Client: The target is a short-chain dehydrogenase/reductase domain protein, an oxidoreductase from Leptospiraceae. Where does my 81-residue minibinder sit on it?

Target sequence, possibly a single domain: MILPKFKKLQLGRLVFIASSLSIVGSANSVAYSASKHSLIGFVKSLSDEWGPFGITSNAVSPGYIETSMGIQEDQVPDHRNKIIQMTPMRKIASTYEIARVVSFLLNKESSYINGANWTVDGGITAI

Starting binder: SEEALQVVKEIMEVVEETKETFAELKRKNPHLPFDMHMEFDEEDEIEVAEEGTEEALEHLKPVKGFVENLLNMFRAMLAAQ

A model of the two together, with the target as the first chain:
Amino acid sequence: MILPKFKKLQLGRLVFIASSLSIVGSANSVAYSASKHSLIGFVKSLSDEWGPFGITSNAVSPGYIETSMGIQEDQVPDHRNKIIQMTPMRKIASTYEIARVVSFLLNKESSYINGANWTVDGGITAI
Amino acid sequence: SEEALQVVKEIMEVVEETKETFAELKRKNPHLPFDMHMEFDEEDEIEVAEEGTEEALEHLKPVKGFVENLLNMFRAMLAAQ
Repeated sequence: MILPKFKKLQLGRLVFIASSLSIVGSANSVAYSASKHSLIGFVKSLSDEWGPFGITSNAVSPGYIETSMGIQEDQVPDHRNKIIQMTPMRKIASTYEIARVVSFLLNKESSYINGANWTVDGGITAI
Repeated sequence: SEEALQVVKEIMEVVEETKETFAELKRKNPHLPFDMHMEFDEEDEIEVAEEGTEEALEHLKPVKGFVENLLNMFRAMLAAQ
């Protein structure tokens, strides 16, 4: 049997790392929040333009992440504690907890997920 | 067909160069607010391309152009530093 020549191939997966500030705002974060919101527009436009070519484009929006690199340049202890208190799960995500979602979206079998902005934030933007 | 297979190989080369260029951009700008990951699968393209060369090229060439545009954008960002 000859395979249909119009069968579309899944050619690519694009996953962008945004932020919970792609959905909400925070004081003193105007430029950062604006750039992260605009990234979602970019993702959605790519999803429409390149979806017919088998390219999916999605964003993962983490909350606050405990980095494997360790120290941030201007880390303030009260800021970290405030974030934990504000987060429904009362903790900060590990890099692994974010990375596994990225890996899921990069998998060729994730073929119908396109134009999404998936929060991985312990519930902080749900409230 | 040989022509479609060549375009697929070219796409995969540009994808790898794009990943490398973006990794360098991130290293030189550790606070870059933009992070991207990409994966492309060449095996499914090869199966289709063999039966419909002209139609396959109509699909493949725009994809090559898209990835080239990403590469050029990252190169421009890198050069602006």

Consultant: On a largely hydrophobic surface of strands, helices and loops. The binder's strand pairs with target R13, V15 and I17, while its second and third helices cover nearby side chains. All structures and binding effects here are computational predictions, not experimental measurements.

Client: Is E to M at binder position 55 expected to enhance affinity or reduce it?

Consultant: Expected to reduce it, so the starting design remains the current lead. This third-helix residue goes from no steady contact to touching target F6, but binder V63 loses target L11, perhaps a poor trade.

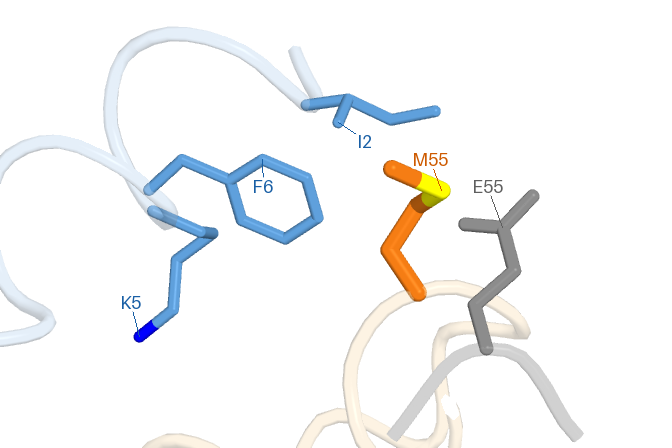
E to M at position 55 near target I2, K5 and F6, with the old side chain gray, the new one orange and target residues blue. Dashes in these pictures mark polar contacts in a single prediction; the text counts only contacts that most of the models share.

Client: Should E to L at position 45 go into the affinity-maturation round?

Consultant: Yes; it seems to boost predicted binding, and this mutant becomes the current lead. In the second helix, glutamate lies against target L9 and L11; leucine keeps only L11 but probably suits that greasy patch better than a charge. Binder E51 gains target F6, though binder F40 and V63 lose target L11.

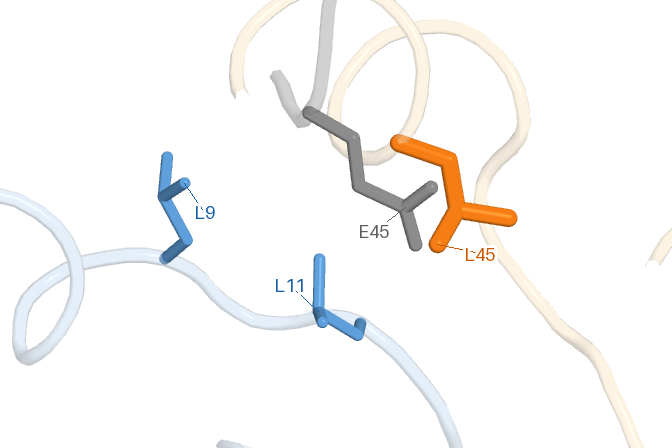
E to L at position 45, with target L9 and L11.

Client: Hypothetically, would M to S at position 36 plus M to Q at position 38 make binding worse or better?

Consultant: Far worse, as predicted, and the binder cannot be placed reliably. These strand methionines cover target F16 and L14, respectively. Polar replacements presumably do that poorly, though their effects are not separated here.

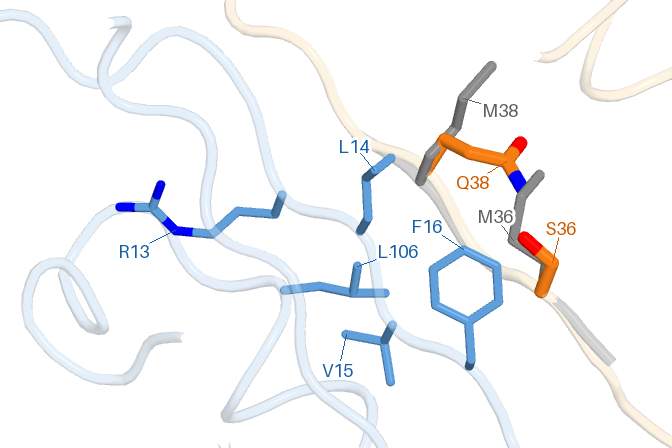
M to S at position 36 and M to Q at position 38, near target L14 and F16.

Client: Are H to Q at position 37 and F to I at position 40 together expected to enhance or reduce affinity?

Consultant: Expected to reduce it. Glutamine keeps the backbone bond to target V15 and contact with L106, but loses I17 and V102. Binder F40 rests on target G12 and I55, whereas isoleucine only grazes L11 and G12. Either loss of strand packing could be responsible.

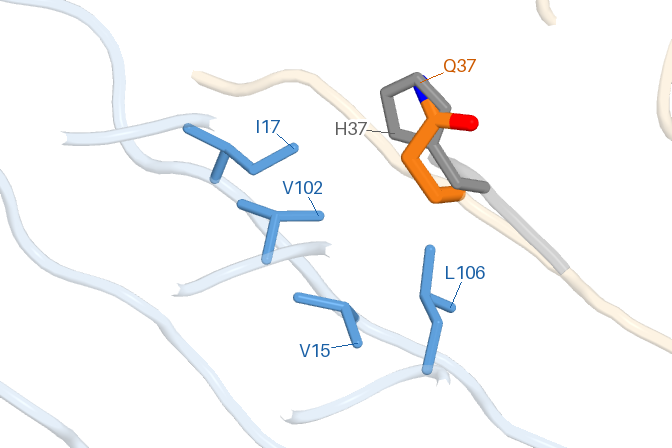
H to Q at position 37, with target V15, I17, V102 and L106.

Client: Should D to E at position 41 go into affinity maturation?

Consultant: Optional; predicted binding seems unaffected, so the current lead keeps aspartate. This loop residue retains its backbone bond to target L11 and adds packing there, but touches target K108 without the former salt bridge.

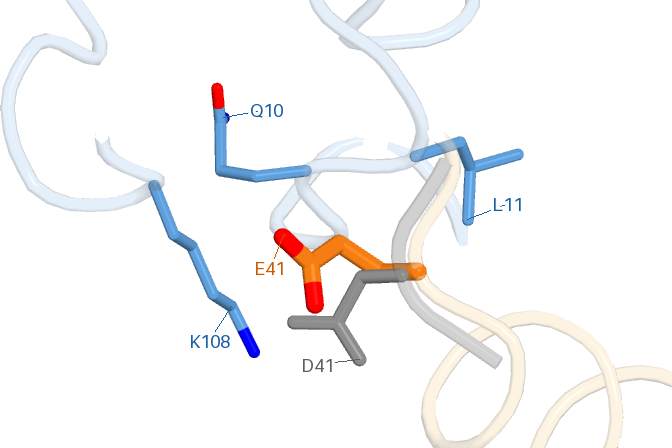
D to E at position 41, with target Q10, L11 and K108.

Client: Would V to A at position 63 with F to S at position 66 make binding worse or better?

Consultant: Much worse, by prediction. In the third helix, F66 spans target L14, L46, W50 and I55; serine reaches only W50. Alanine keeps target F53 and gains a backbone hydrogen bond to W50, but loses I55. Together they probably leave this hydrophobic patch underfilled.

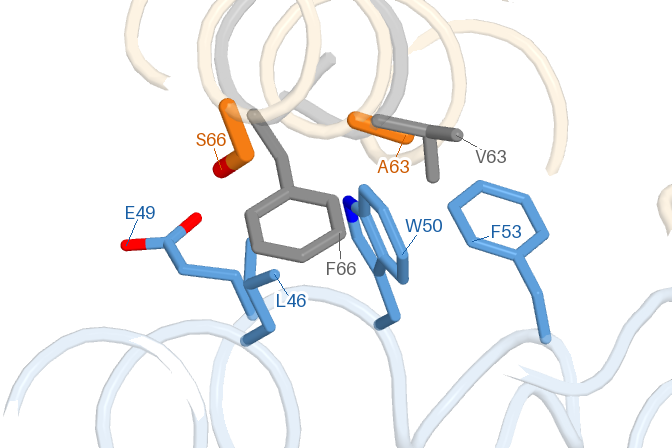
V to A at position 63 and F to S at position 66 near target L46, W50 and F53, with the old binder overlaid on the new pose.

Client: Is E to Y at position 39 expected to be affinity-enhancing or affinity-reducing?

Consultant: Expected to be neither, and it is not adopted. Packing shifts from target L106 to R13, while the backbone bond to R13 persists, suggesting that strand pairing matters more here than the side chain.

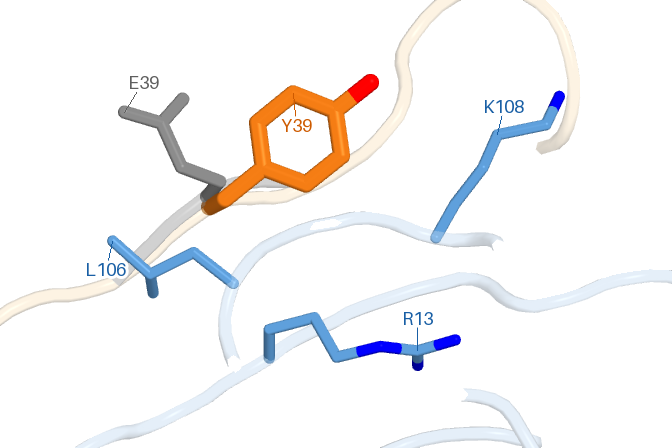
E to Y at position 39, with target R13, L106 and K108.

Client: Does F to Q at position 40 belong in the maturation round?

Consultant: No; it seems to undermine predicted binding severely. Glutamine hydrogen-bonds to the backbone of target L11 and G12, but gives up the ring's packing against G12 and I55. Binder D41 also loses its backbone bond to target L11. The new polar bonds apparently cannot compensate.

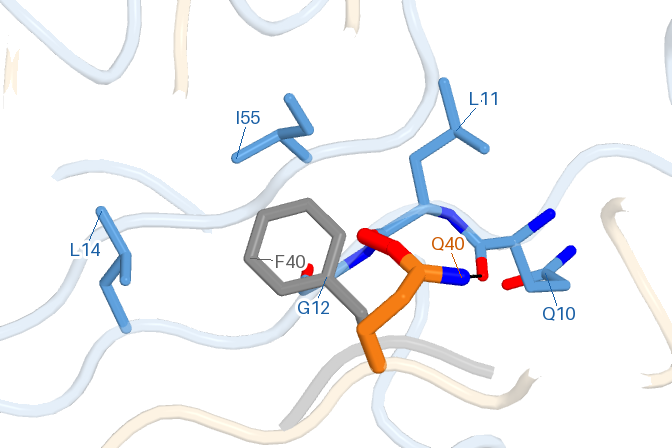
F to Q at position 40, near target L11, G12 and I55.

Client: Hypothetically, would A to V at position 23 plus H to I at position 37 worsen binding or improve it?

Consultant: Worsen it, the prediction says. Position 23, in the first helix, has no steady target contact either way. Isoleucine keeps histidine's contacts with target V15, I17 and L106 but loses V102. Neither replacement can be blamed alone.

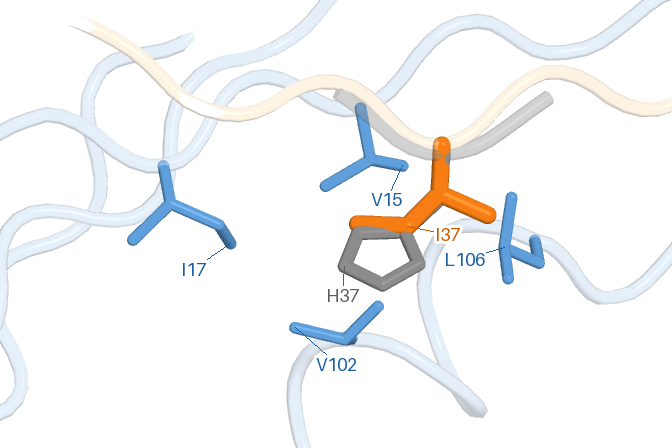
H to I at position 37, with target V15, I17, V102 and L106.

Client: Are D to E at position 44 and F to L at position 66 expected to raise or lower affinity?

Consultant: Expected to raise it, and both enter the current lead. The longer acid, in the second helix, keeps target L9 and the K108 salt bridge, adding L11 and a hydrogen bond to the Q10 backbone. Leucine stays on target W50, trading L14, L46 and I55 for E49 and F53. Binder F40 and V67 also gain target W50, and binder L70 gains target F42. Either replacement could drive the gain.

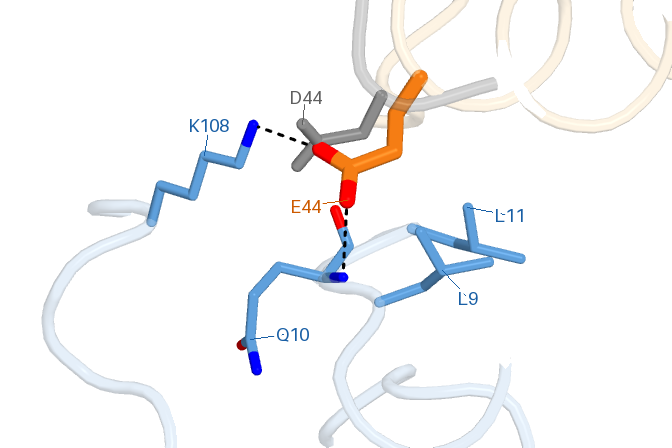
D to E at position 44, with target L9, Q10, L11 and K108.

Client: Should M to A at position 36 go into the maturation round?

Consultant: No; it seems to weaken modelled binding. Alanine still touches target F16, but a methyl group probably covers less of the ring than methionine does.

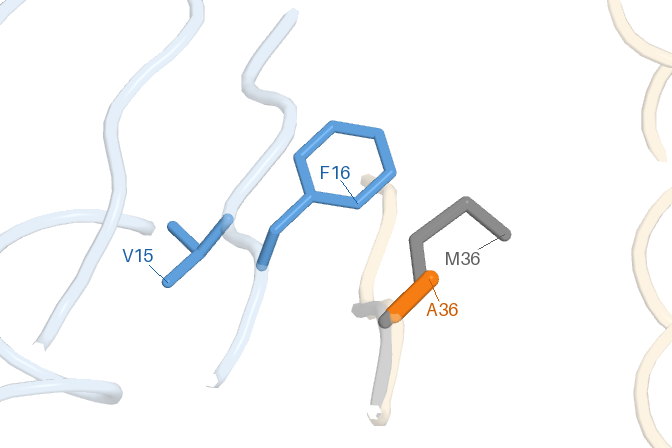
M to A at position 36, with target V15 and F16.

Client: Would L to E at position 70 make this binder worse or better?

Consultant: Far worse in predicted binding, with no trustworthy bound arrangement. This third-helix leucine lies against target F42 and W50, where burying a charge would likely be costly.

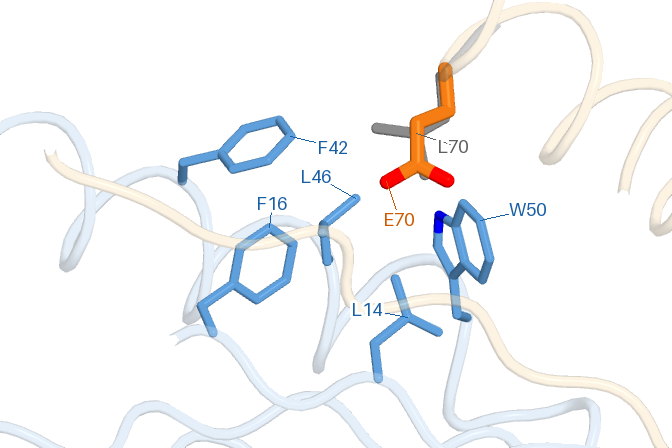
L to E at position 70 near target F42 and W50, with the mutant overlaid on the earlier design's pose.

Client: Is P to G at position 33 with M to N at position 38 expected to enhance or reduce affinity?

Consultant: Expected to reduce it sharply. The loop proline's backbone bond to target S19 and contact with S35 give way to a backbone bond to K36. Asparagine still meets target L14, but is shorter and polar. A looser loop, a poorer hydrophobic match or both may be responsible.

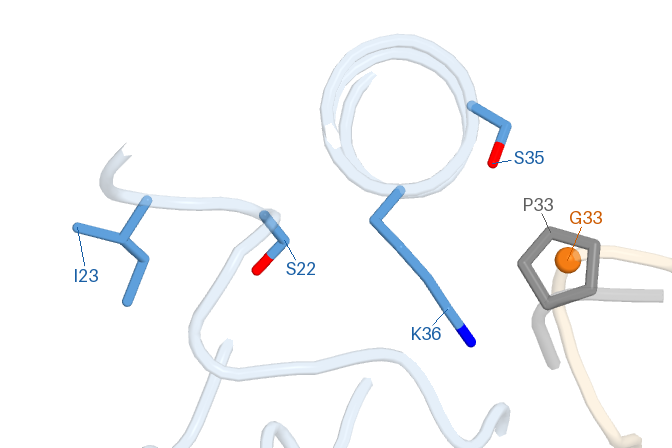
P to G at position 33, near target S35 and K36.

Client: Should H to V at position 37 go into affinity maturation?

Consultant: Yes; it seems to boost computed binding, and it joins the current lead. Valine keeps the backbone bond to target V15 and packing on L106, but loses I17 and V102. Binder L32 and P33 gain backbone hydrogen bonds to target S19, while binder E44 loses its bond to target Q10. Valine favors strands, but so does isoleucine, whose double mutant fares worse; the contacts do not fully explain this gain.

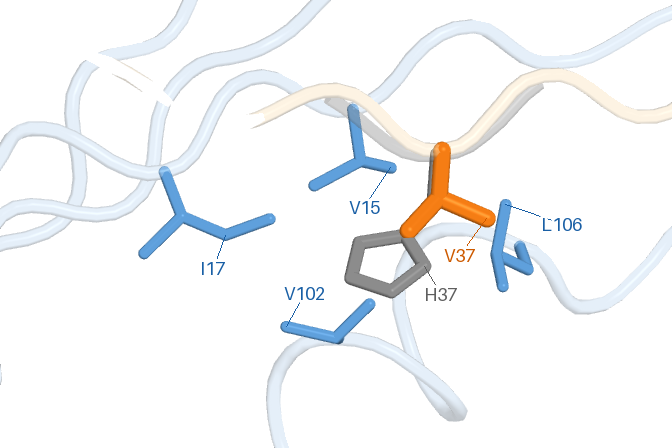
H to V at position 37, with target V15, I17, V102 and L106.

Client: Hypothetically, would M to K at position 73 make binding worse or better?

Consultant: Neither, as modelled, so methionine stays. Both touch target F42 from the third helix, lysine's hydrocarbon stem perhaps standing in for methionine.

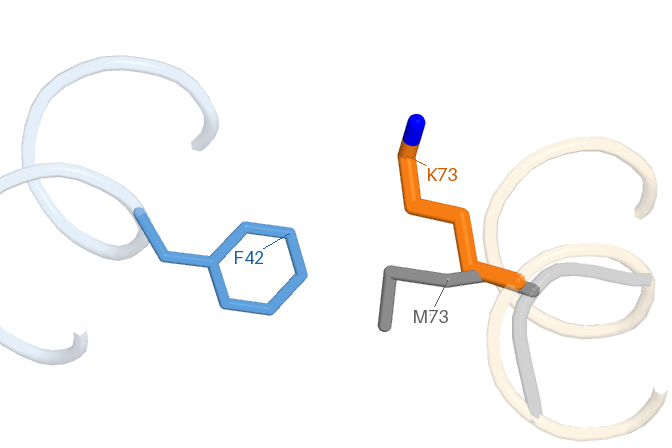
M to K at position 73, with target F42.

Client: Is K to E at position 61 expected to enhance affinity or reduce it?

Consultant: Expected to do neither, and lysine remains. Neither residue steadily contacts the target from this third-helix position, which probably explains why reversing the charge is tolerated.

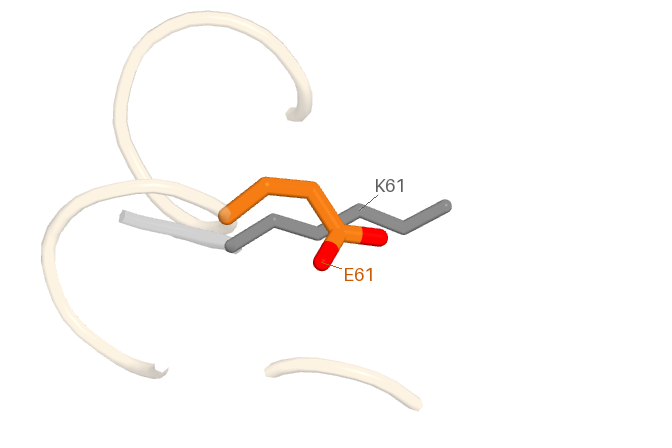
K to E at position 61, with no target residue near enough to draw.

Client: Should H to D at position 31 plus L to F at position 70 go into the maturation round?

Consultant: Optional; predicted binding seems unaffected, and the current lead stands. Loop position 31 makes no lasting contact either way. Phenylalanine keeps target F42 and W50 and adds L14, F16 and L46, so a mutant with wider contact need not fare better.

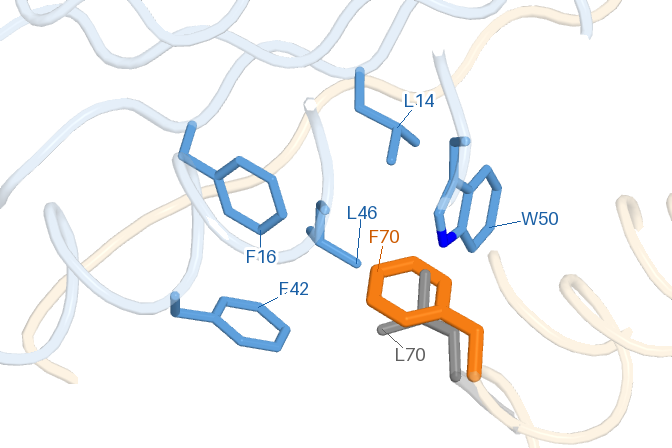
L to F at position 70, with target L14, F16, F42, L46 and W50.

Client: Which design is best overall?

Consultant: The one combining H to V at position 37, D to E at position 44, E to L at position 45 and F to L at position 66. It is predicted to bind far better than the start, with a confidently modelled interface.

Final binder: SEEALQVVKEIMEVVEETKETFAELKRKNPHLPFDMVMEFDEEELIEVAEEGTEEALEHLKPVKGLVENLLNMFRAMLAAQ

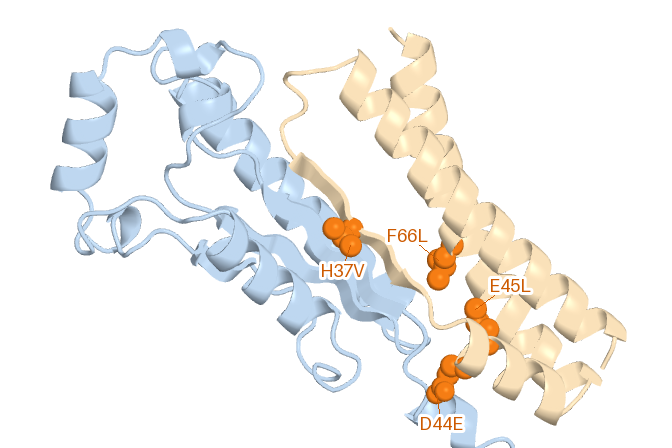
The final complex, with the target pale blue, the binder pale orange and side chains that differ from the start as orange spheres.

Client: What does this target want from a binder?

Consultant: The predictions favor a strand paired with target R13, V15 and I17, carrying substantial hydrophobic side chains: M36 on target F16, M38 on target L14, and F40 on target W50 and I55. They prefer valine at binder position 37 and leucine at 45, beside target L11. Binder E44, salt-bridged to target K108, is favored jointly with binder L66. Nonpolar binder V63, L66 and L70 together cover target F53, W50 and F42.

Binder positions 39, 41, 61 and 73 tolerate the replacements tried. The predictions argue against shrinking position 36, making 40 polar or charging 70 and, from paired replacements only, against polar residues at 38, glycine at 33 and small side chains at 63 and 66.